# Designing a minibinder for a Barnesiella DUF551 protein

The target is a DUF551 domain-containing protein from Barnesiella sp. WM24. Its site consists largely of loops, including Glu38 to Met41 and Ser67 to Arg71, alongside the strand residues Ile52 and His65.

Target sequence: MLTIAPNPQQPTQMGNEWIKVSECLPPMGARVLMCIKEPKMARQSIIIGKRIPHDTTDPNNPRWHWSQVVRDTDVTHWQRLPQLPNDNG

Starting binder, 88 residues: DEKQILMVMKNVFKEKGIPAYLIMTKKGGDVTINFKIKHKGKTKDLSKLATKILKEYKKIDKENDKEIVKFKDKLFDELEKIADEFLQ

Backbone model:
Amino acid sequence: MLTIAPNPQQPTQMGNEWIKVSECLPPMGARVLMCIKEPKMARQSIIIGKRIPHDTTDPNNPRWHWSQVVRDTDVTHWQRLPQLPNDNG
Amino acid sequence: DEKQILMVMKNVFKEKGIPAYLIMTKKGGDVTINFKIKHKGKTKDLSKLATKILKEYKKIDKENDKEIVKFKDKLFDELEKIADEFLQ
Repeated sequence: MLTIAPNPQQPTQMGNEWIKVSECLPPMGARVLMCIKEPKMARQSIIIGKRIPHDTTDPNNPRWHWSQVVRDTDVTHWQRLPQLPNDNG
Repeated sequence: DEKQILMVMKNVFKEKGIPAYLIMTKKGGDVTINFKIKHKGKTKDLSKLATKILKEYKKIDKENDKEIVKFKDKLFDELEKIADEFLQ
């Protein structure tokens, strides 16, 4: 037993936690909610996207981008997609 | 989305302290763009560039990750060069 993990079955806890991209990135290719904060604007926006590989030979270029056409540095947080609704609910 | 691309362009200039003015009109599938930047009495009209960029965006396969990456690299490189030269 490697860990005694917190119980993720509390529904109000699960889809509500935004993760800072500076602390942790989602897995490459995983579809996530992206939180975008435009510079000098109070408003934030949310869009679905993923990290995609950037095949470059230039060591100064980033090795990946967000899949949406936004400045990558404007993406501040990400969150797993919410669970799909089901008929039992 | 065309409006999102134009707002990204505007934000590149705003981040560098360059006021940017953008009007987009859609009528019957036709898009008219007026995009200008101003700094210390200088004005540069970027409307033709913005129109060209939207045409290029419309042509890419949004499901093709390599096309998205290529478009993003070109877009931001070009915009940052324009901003740097405008501030000189």

The binder initially meets this site with its first and third helices. Every structure and binding change described here is a computer prediction rather than an observation. Each round makes substitutions in the template, the best binder so far, and is compared with it.

## Round 1: I68F and V69I

What happens when I68F and V69I enlarge neighboring side chains in the third helix? The pair brings a predicted gain and enters the template.

Phe68 keeps isoleucine's contacts with target Ile52 and Ser67 and also reaches target Gln68 and Val69. Binder Ile69 lies against target Ile52, His54 and His65, as valine did. Fuller nonpolar packing may outweigh the contacts lost elsewhere, which include binder Asp65's salt bridge to target Lys50.

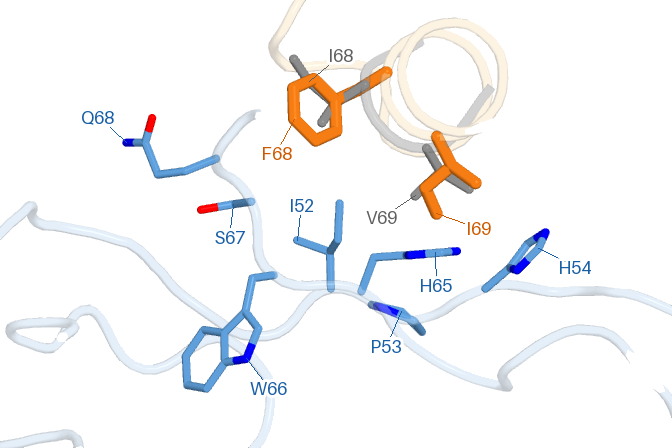
V69I and I68F near target Ile52, His54, His65 and Gln68, with old side chains gray, new ones orange and target residues blue. Throughout, dashed lines are the polar contacts of just the one model drawn; only those that persist from model to model count as bonds in the text.

## Round 2: E80D

Does it matter if E80D shortens an acid in the third helix? The substitution is predicted to be helpful and is kept.

Both acids form a salt bridge with target Arg71, so the contacts alone do not explain the difference. Aspartate may give up less flexibility in forming it.

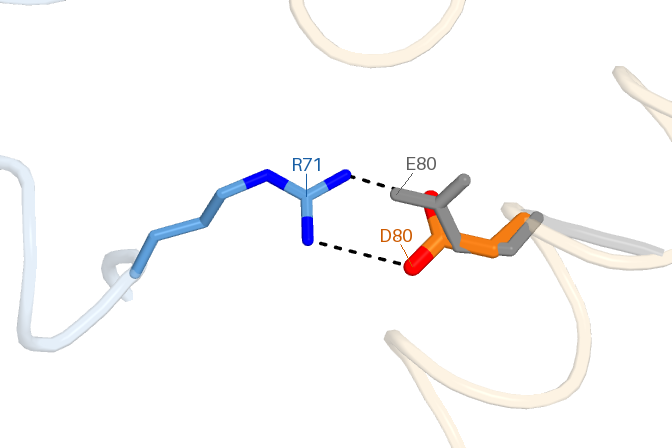
E80D beside target Arg71.

## Round 3: N11S and Y57W

How does the binder fare with N11S in the first helix and Y57W in the second? The combination is predicted to be neutral, and the template stands.

Asn11 hydrogen-bonds to target Glu38, which the shorter serine only grazes. Trp57 settles against target Val69, which tyrosine hardly reached. The effects may cancel, or both may be small.

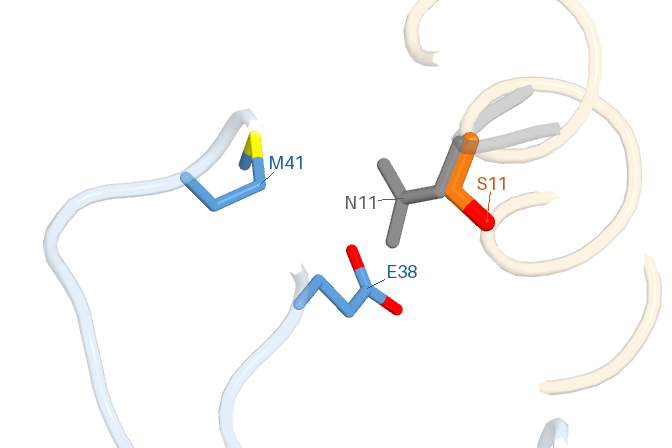
N11S near target Glu38 and Met41.

## Round 4: I69V and A83K

What follows from pairing I69V with A83K in the third helix? Together they are predicted to be tolerated, with no clear gain, and neither is kept.

Valine retains isoleucine's contacts with target Ile52, His54 and His65. Lys83 puts a positive charge near target Arg71, where alanine made no lasting contact. The regained salt bridge from binder Asp65 to target Lys50 may offset any repulsion.

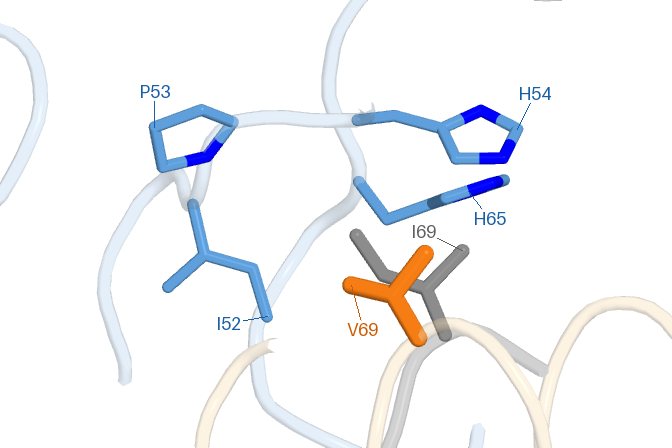
I69V among target Ile52, Pro53, His54 and His65.

## Round 5: N11Y, V12R, D65I and F68Y

How do N11Y, V12R, D65I and F68Y act across the first and third helices? They bring a large predicted loss and are discarded.

No reliable binding arrangement emerges. In the template, Asn11 bonds to target Glu38, Val12 lies near target Arg71, and Asp65 and Phe68 rest on target Ile52. Arg12 might repel target Arg71, or Tyr68 might bury a hydroxyl, but the causes cannot be separated.

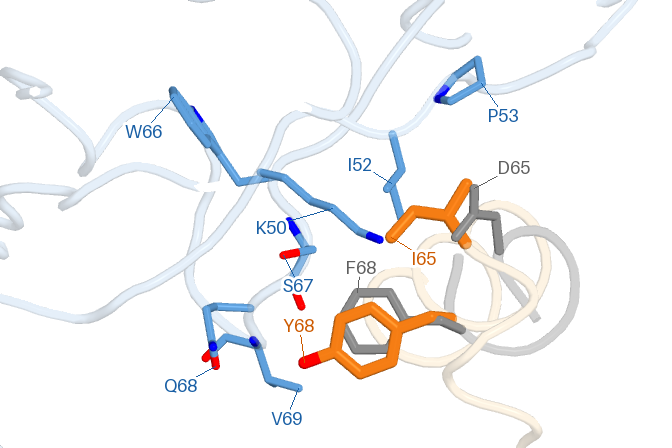
F68Y and D65I laid onto the template's pose, near target Lys50, Ile52 and Gln68.

## Round 6: E15A, I69L, F71M and F76V

What about E15A in the first helix with I69L, F71M and F76V in the third? The set is predicted to be severely damaging and is dropped.

This variant cannot be placed with confidence either. Alanine cannot reproduce Glu15's salt bridge to target Arg71, and valine offers less surface than Phe76, which covers target Val69, Val70 and Arg71. Both may contribute, as may reshaping binder Ile69 or the more peripheral Phe71.

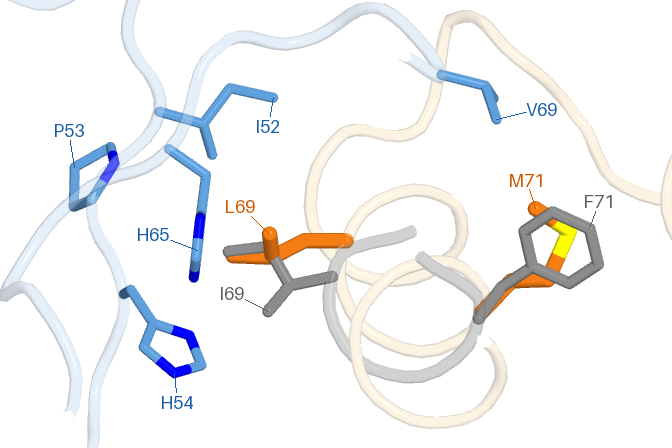
I69L and F71M near target Ile52, His54, His65 and Val69.

## Round 7: Q4F and V12Q

Do Q4F and V12Q, both in the first helix, alter the outcome? They are predicted to be harmful, so the template stays.

Both original residues only brush the target. Phe4 now packs against target Ile47 and Val70, and Gln12 hydrogen-bonds to target Arg71. However, binder Val8 loses contact with target Val69, and binder Glu15 loses its salt bridge to Arg71. The new contacts may displace more valuable ones.

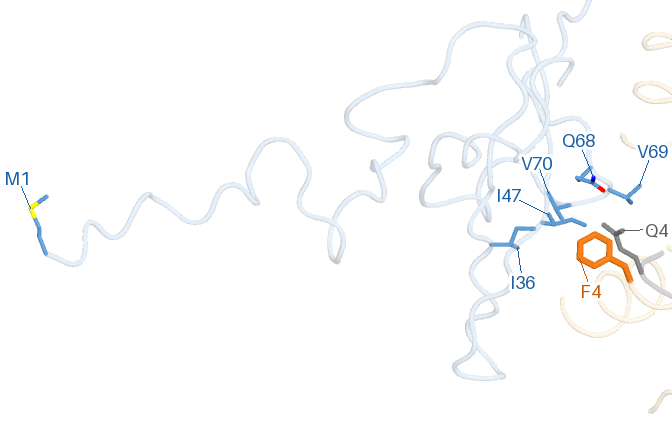
Q4F near target Ile47, Gln68, Val69 and Val70.

## Round 8: Q4M, D65S, F68P and L75I

Where does Q4M lead when joined by D65S, F68P and L75I? The result is a predicted loss, and none is retained.

The binder adopts a different pose. Met4 meets target His65, Ser67 and Gln68, while Ile75 loses leucine's faint contact with target Val69. Positions 65 and 68 leave target Ile52: serine bonds to target Asn61 and Trp64, and proline lies against target Trp64, Trp66 and Asp72. Proline both removes the aromatic ring and tends to disrupt helices, which could explain the shift.

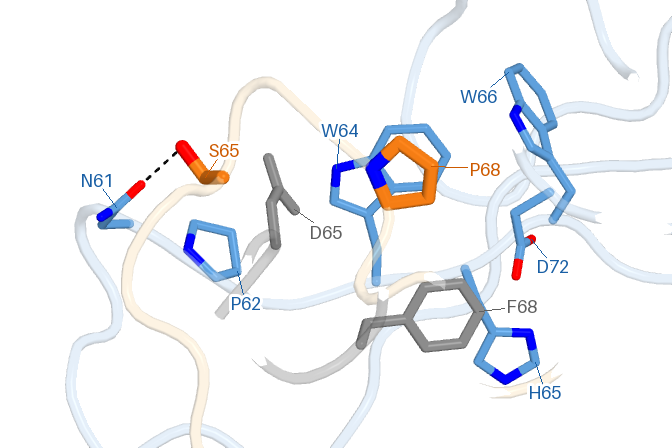
F68P and D65S with the old binder laid onto the new pose, near target Asn61, Trp64, Trp66 and Asp72.

## Round 9: N11Q, V12A, F68Y and F76L

What comes of the fairly conservative N11Q, V12A, F68Y and F76L? They are predicted to be strongly deleterious and are set aside.

There is no trustworthy pose to inspect. The substitutions alter the residues facing target Glu38, Ile52 and Arg71 all at once. Tyr68 also appeared in round 5, which casts suspicion on its hydroxyl, although both rounds changed binder positions 11 and 12 too.

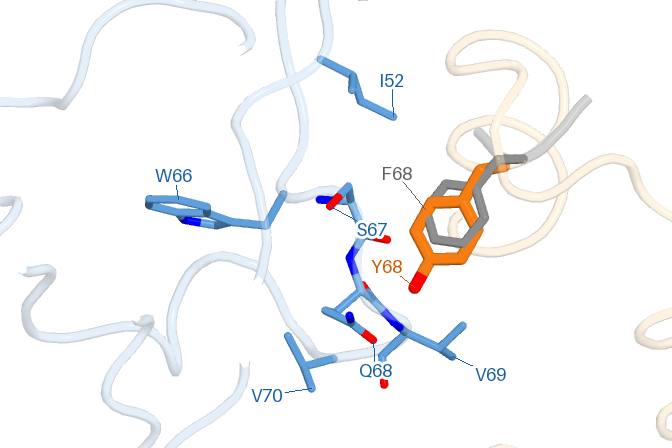
F68Y laid onto the template's pose, near target Ile52, Ser67, Gln68 and Val69.

## Round 10: N11S, Y57W, D73T and F76Y

What if N11S and Y57W return alongside D73T and F76Y in the third helix? The combination is predicted to be advantageous, and all four join the template.

Ser11 again lets go of target Glu38, and Trp57 leans on target Val69. Thr73 gives up aspartate's hydrogen bond to target His65. Tyr76 loses phenylalanine's contact with target Val69 but still covers Val70 and Arg71, adding a hydrogen bond to the Arg71 backbone. Since the first two substitutions were neutral together, the gain plausibly involves the latter two, perhaps through that bond.

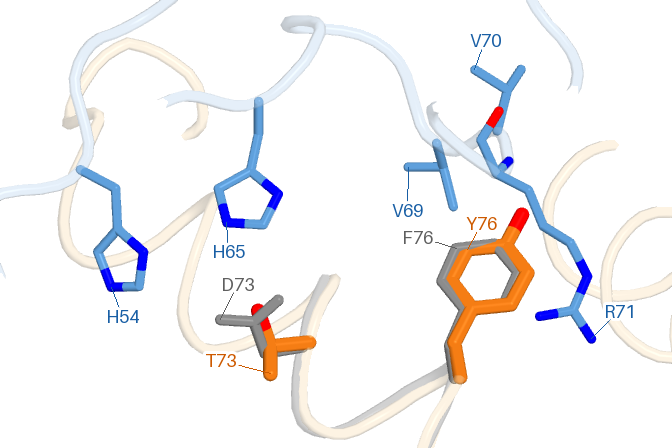
F76Y and D73T near target His54, His65, Val70 and Arg71.

## Round 11: S11H, E15D, D65E and F68M

How does the interface respond to S11H, E15D, D65E and F68M? A large loss is predicted, leaving the template unchanged.

His11 gains a hydrogen bond to target Glu38, and Glu65 a salt bridge to target Lys50. Yet Asp15 bonds to the backbone of target Lys40 and lacks glutamate's bridge to Arg71. Met68 merely skims target Val69, abandoning the patch phenylalanine covered. The added polar contacts apparently cannot compensate.

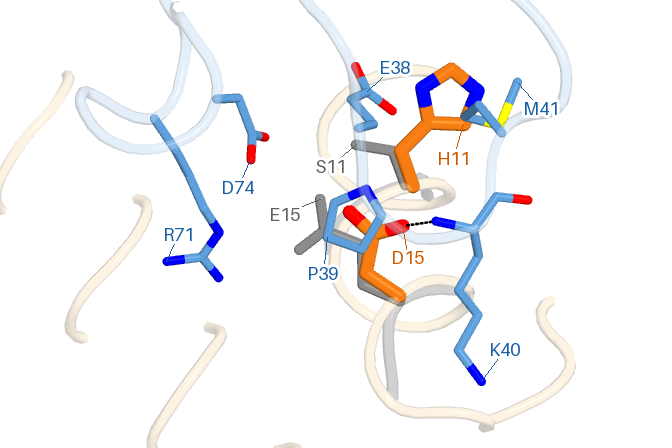
E15D and S11H near target Glu38, Lys40, Arg71 and Asp74.

## Round 12: D80W

What does D80W do on its own? It is predicted to be very harmful and is not adopted.

The model finds no dependable pose. Tryptophan cannot make aspartate's salt bridge with target Arg71, and its bulk may crowd the site.

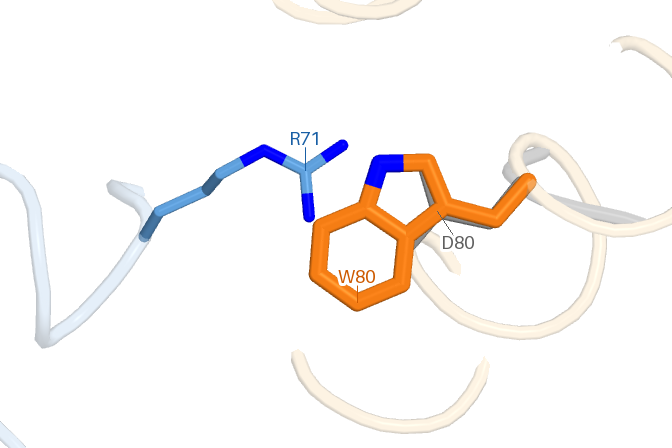
D80W laid onto the template's pose, beside target Arg71.

## Round 13: K72A

What is the effect of trimming a third-helix lysine with K72A? A steep predicted loss follows, so lysine stays.

The variant has no convincing pose. In the template, binder Lys72 hydrogen-bonds to the backbones of target Trp66, Gln68 and Val70 and forms a salt bridge with target Asp72. Alanine supplies neither the reach nor the charge.

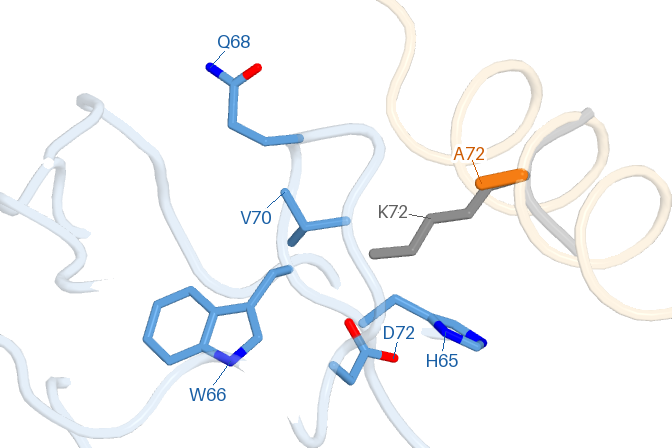
K72A laid onto the template's pose, near target Trp66, Gln68, Val70 and Asp72.

## Round 14: K72F

And if K72F puts a ring there instead? This is predicted to be highly damaging and is also discarded.

Again the placement is uncertain. Phenylalanine has bulk but cannot donate side-chain hydrogen bonds or pair with target Asp72. Together with alanine, it suggests that this pocket needs lysine's charged tip.

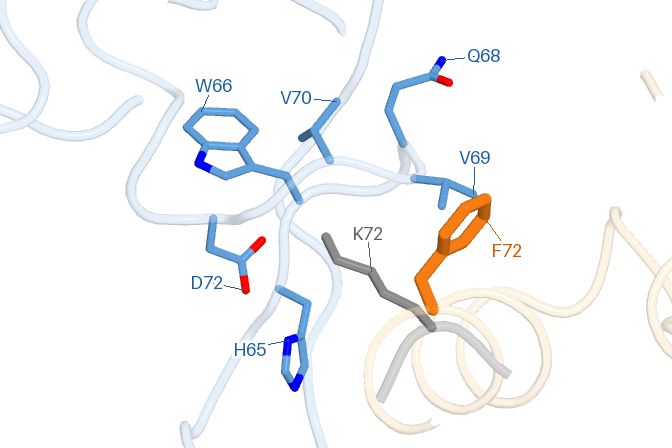
K72F laid onto the template's pose, near target Trp66, Gln68, Val70 and Asp72.

## Round 15: I69N and Y76W

How do I69N and Y76W play out in the third helix? The pair gives a large predicted loss and is not carried forward.

Asn69 keeps isoleucine's neighbors and adds a hydrogen bond to the backbone of target Pro53, but burying an amide beside target Ile52 may be costly. Trp76 still covers target Val70 and Arg71, without tyrosine's backbone bond. Either could be responsible.

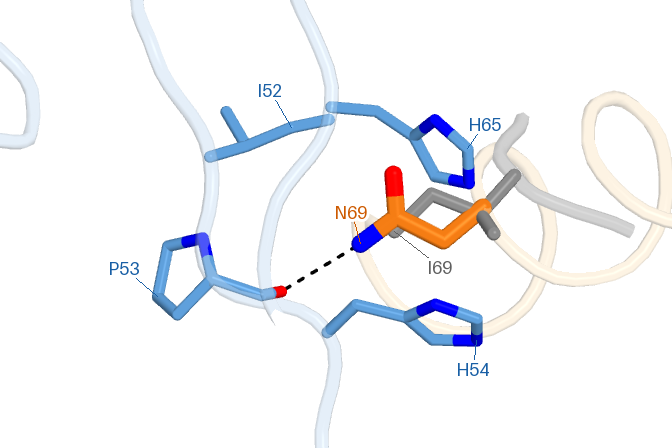
I69N among target Ile52, Pro53, His54 and His65.

## Round 16: I69V, T73D, Y76F and D80E

What happens when I69V, T73D, Y76F and D80E restore starting residues? The reversal is predicted to be deleterious, and the template holds.

Binder Val69 keeps isoleucine's partners, and Asp73 gains hydrogen bonds to target His54, Asn61 and His65. However, Phe76 lacks the bond to target Arg71's backbone, and Glu80 no longer holds that arginine's side chain. The looser grip on Arg71 probably outweighs the new bonds.

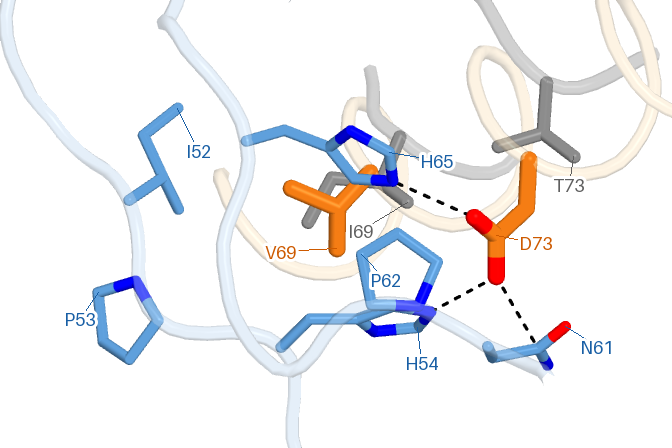
I69V and T73D near target Ile52, His54, Asn61 and His65.

## The final design

The best design comes from round 10 and carries N11S, Y57W, I68F, V69I, D73T, F76Y and E80D. It is predicted to bind far better than the starting binder, with a confidently modelled interface.

Final sequence: DEKQILMVMKSVFKEKGIPAYLIMTKKGGDVTINFKIKHKGKTKDLSKLATKILKEWKKIDKENDKEFIKFKTKLYDELDKIADEFLQ

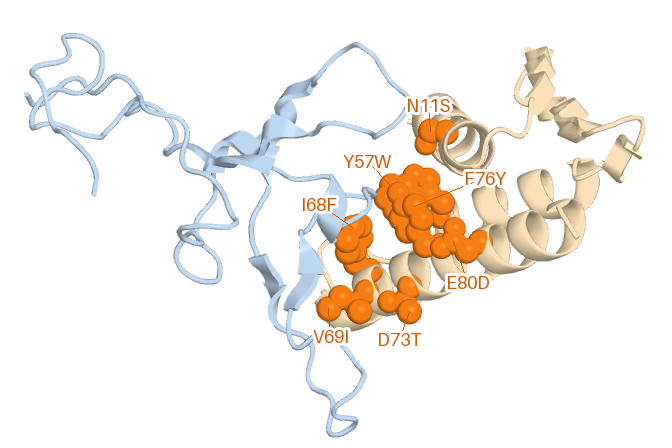
The final complex, with the target pale blue, the binder pale orange and side chains that differ from the start as orange spheres.

## What this target wants

The predictions favor a third helix anchored by Lys72, whose charged tip meets the target's backbone and Asp72. Beside it, they favor phenylalanine at binder position 68 and a branched nonpolar residue, isoleucine or valine, at 69, both covering target Ile52. Binder Ile5, Val8 and Trp57 add nonpolar packing around target Val69.

Target Arg71 is best served by acids at binder positions 15 and 80, preferably glutamate and aspartate respectively, with Tyr76 bonding to its backbone. The hydrogen bonds from binder positions 11 and 73 appear dispensable.

The clearest things to avoid are nonpolar replacements for Lys72 and tryptophan at 80. Replacing Phe68 or making position 69 polar also looks risky, though those substitutions were only tried alongside others. In these predictions, extra hydrogen bonds do not make up for disturbing the central packing or the hold on target Arg71.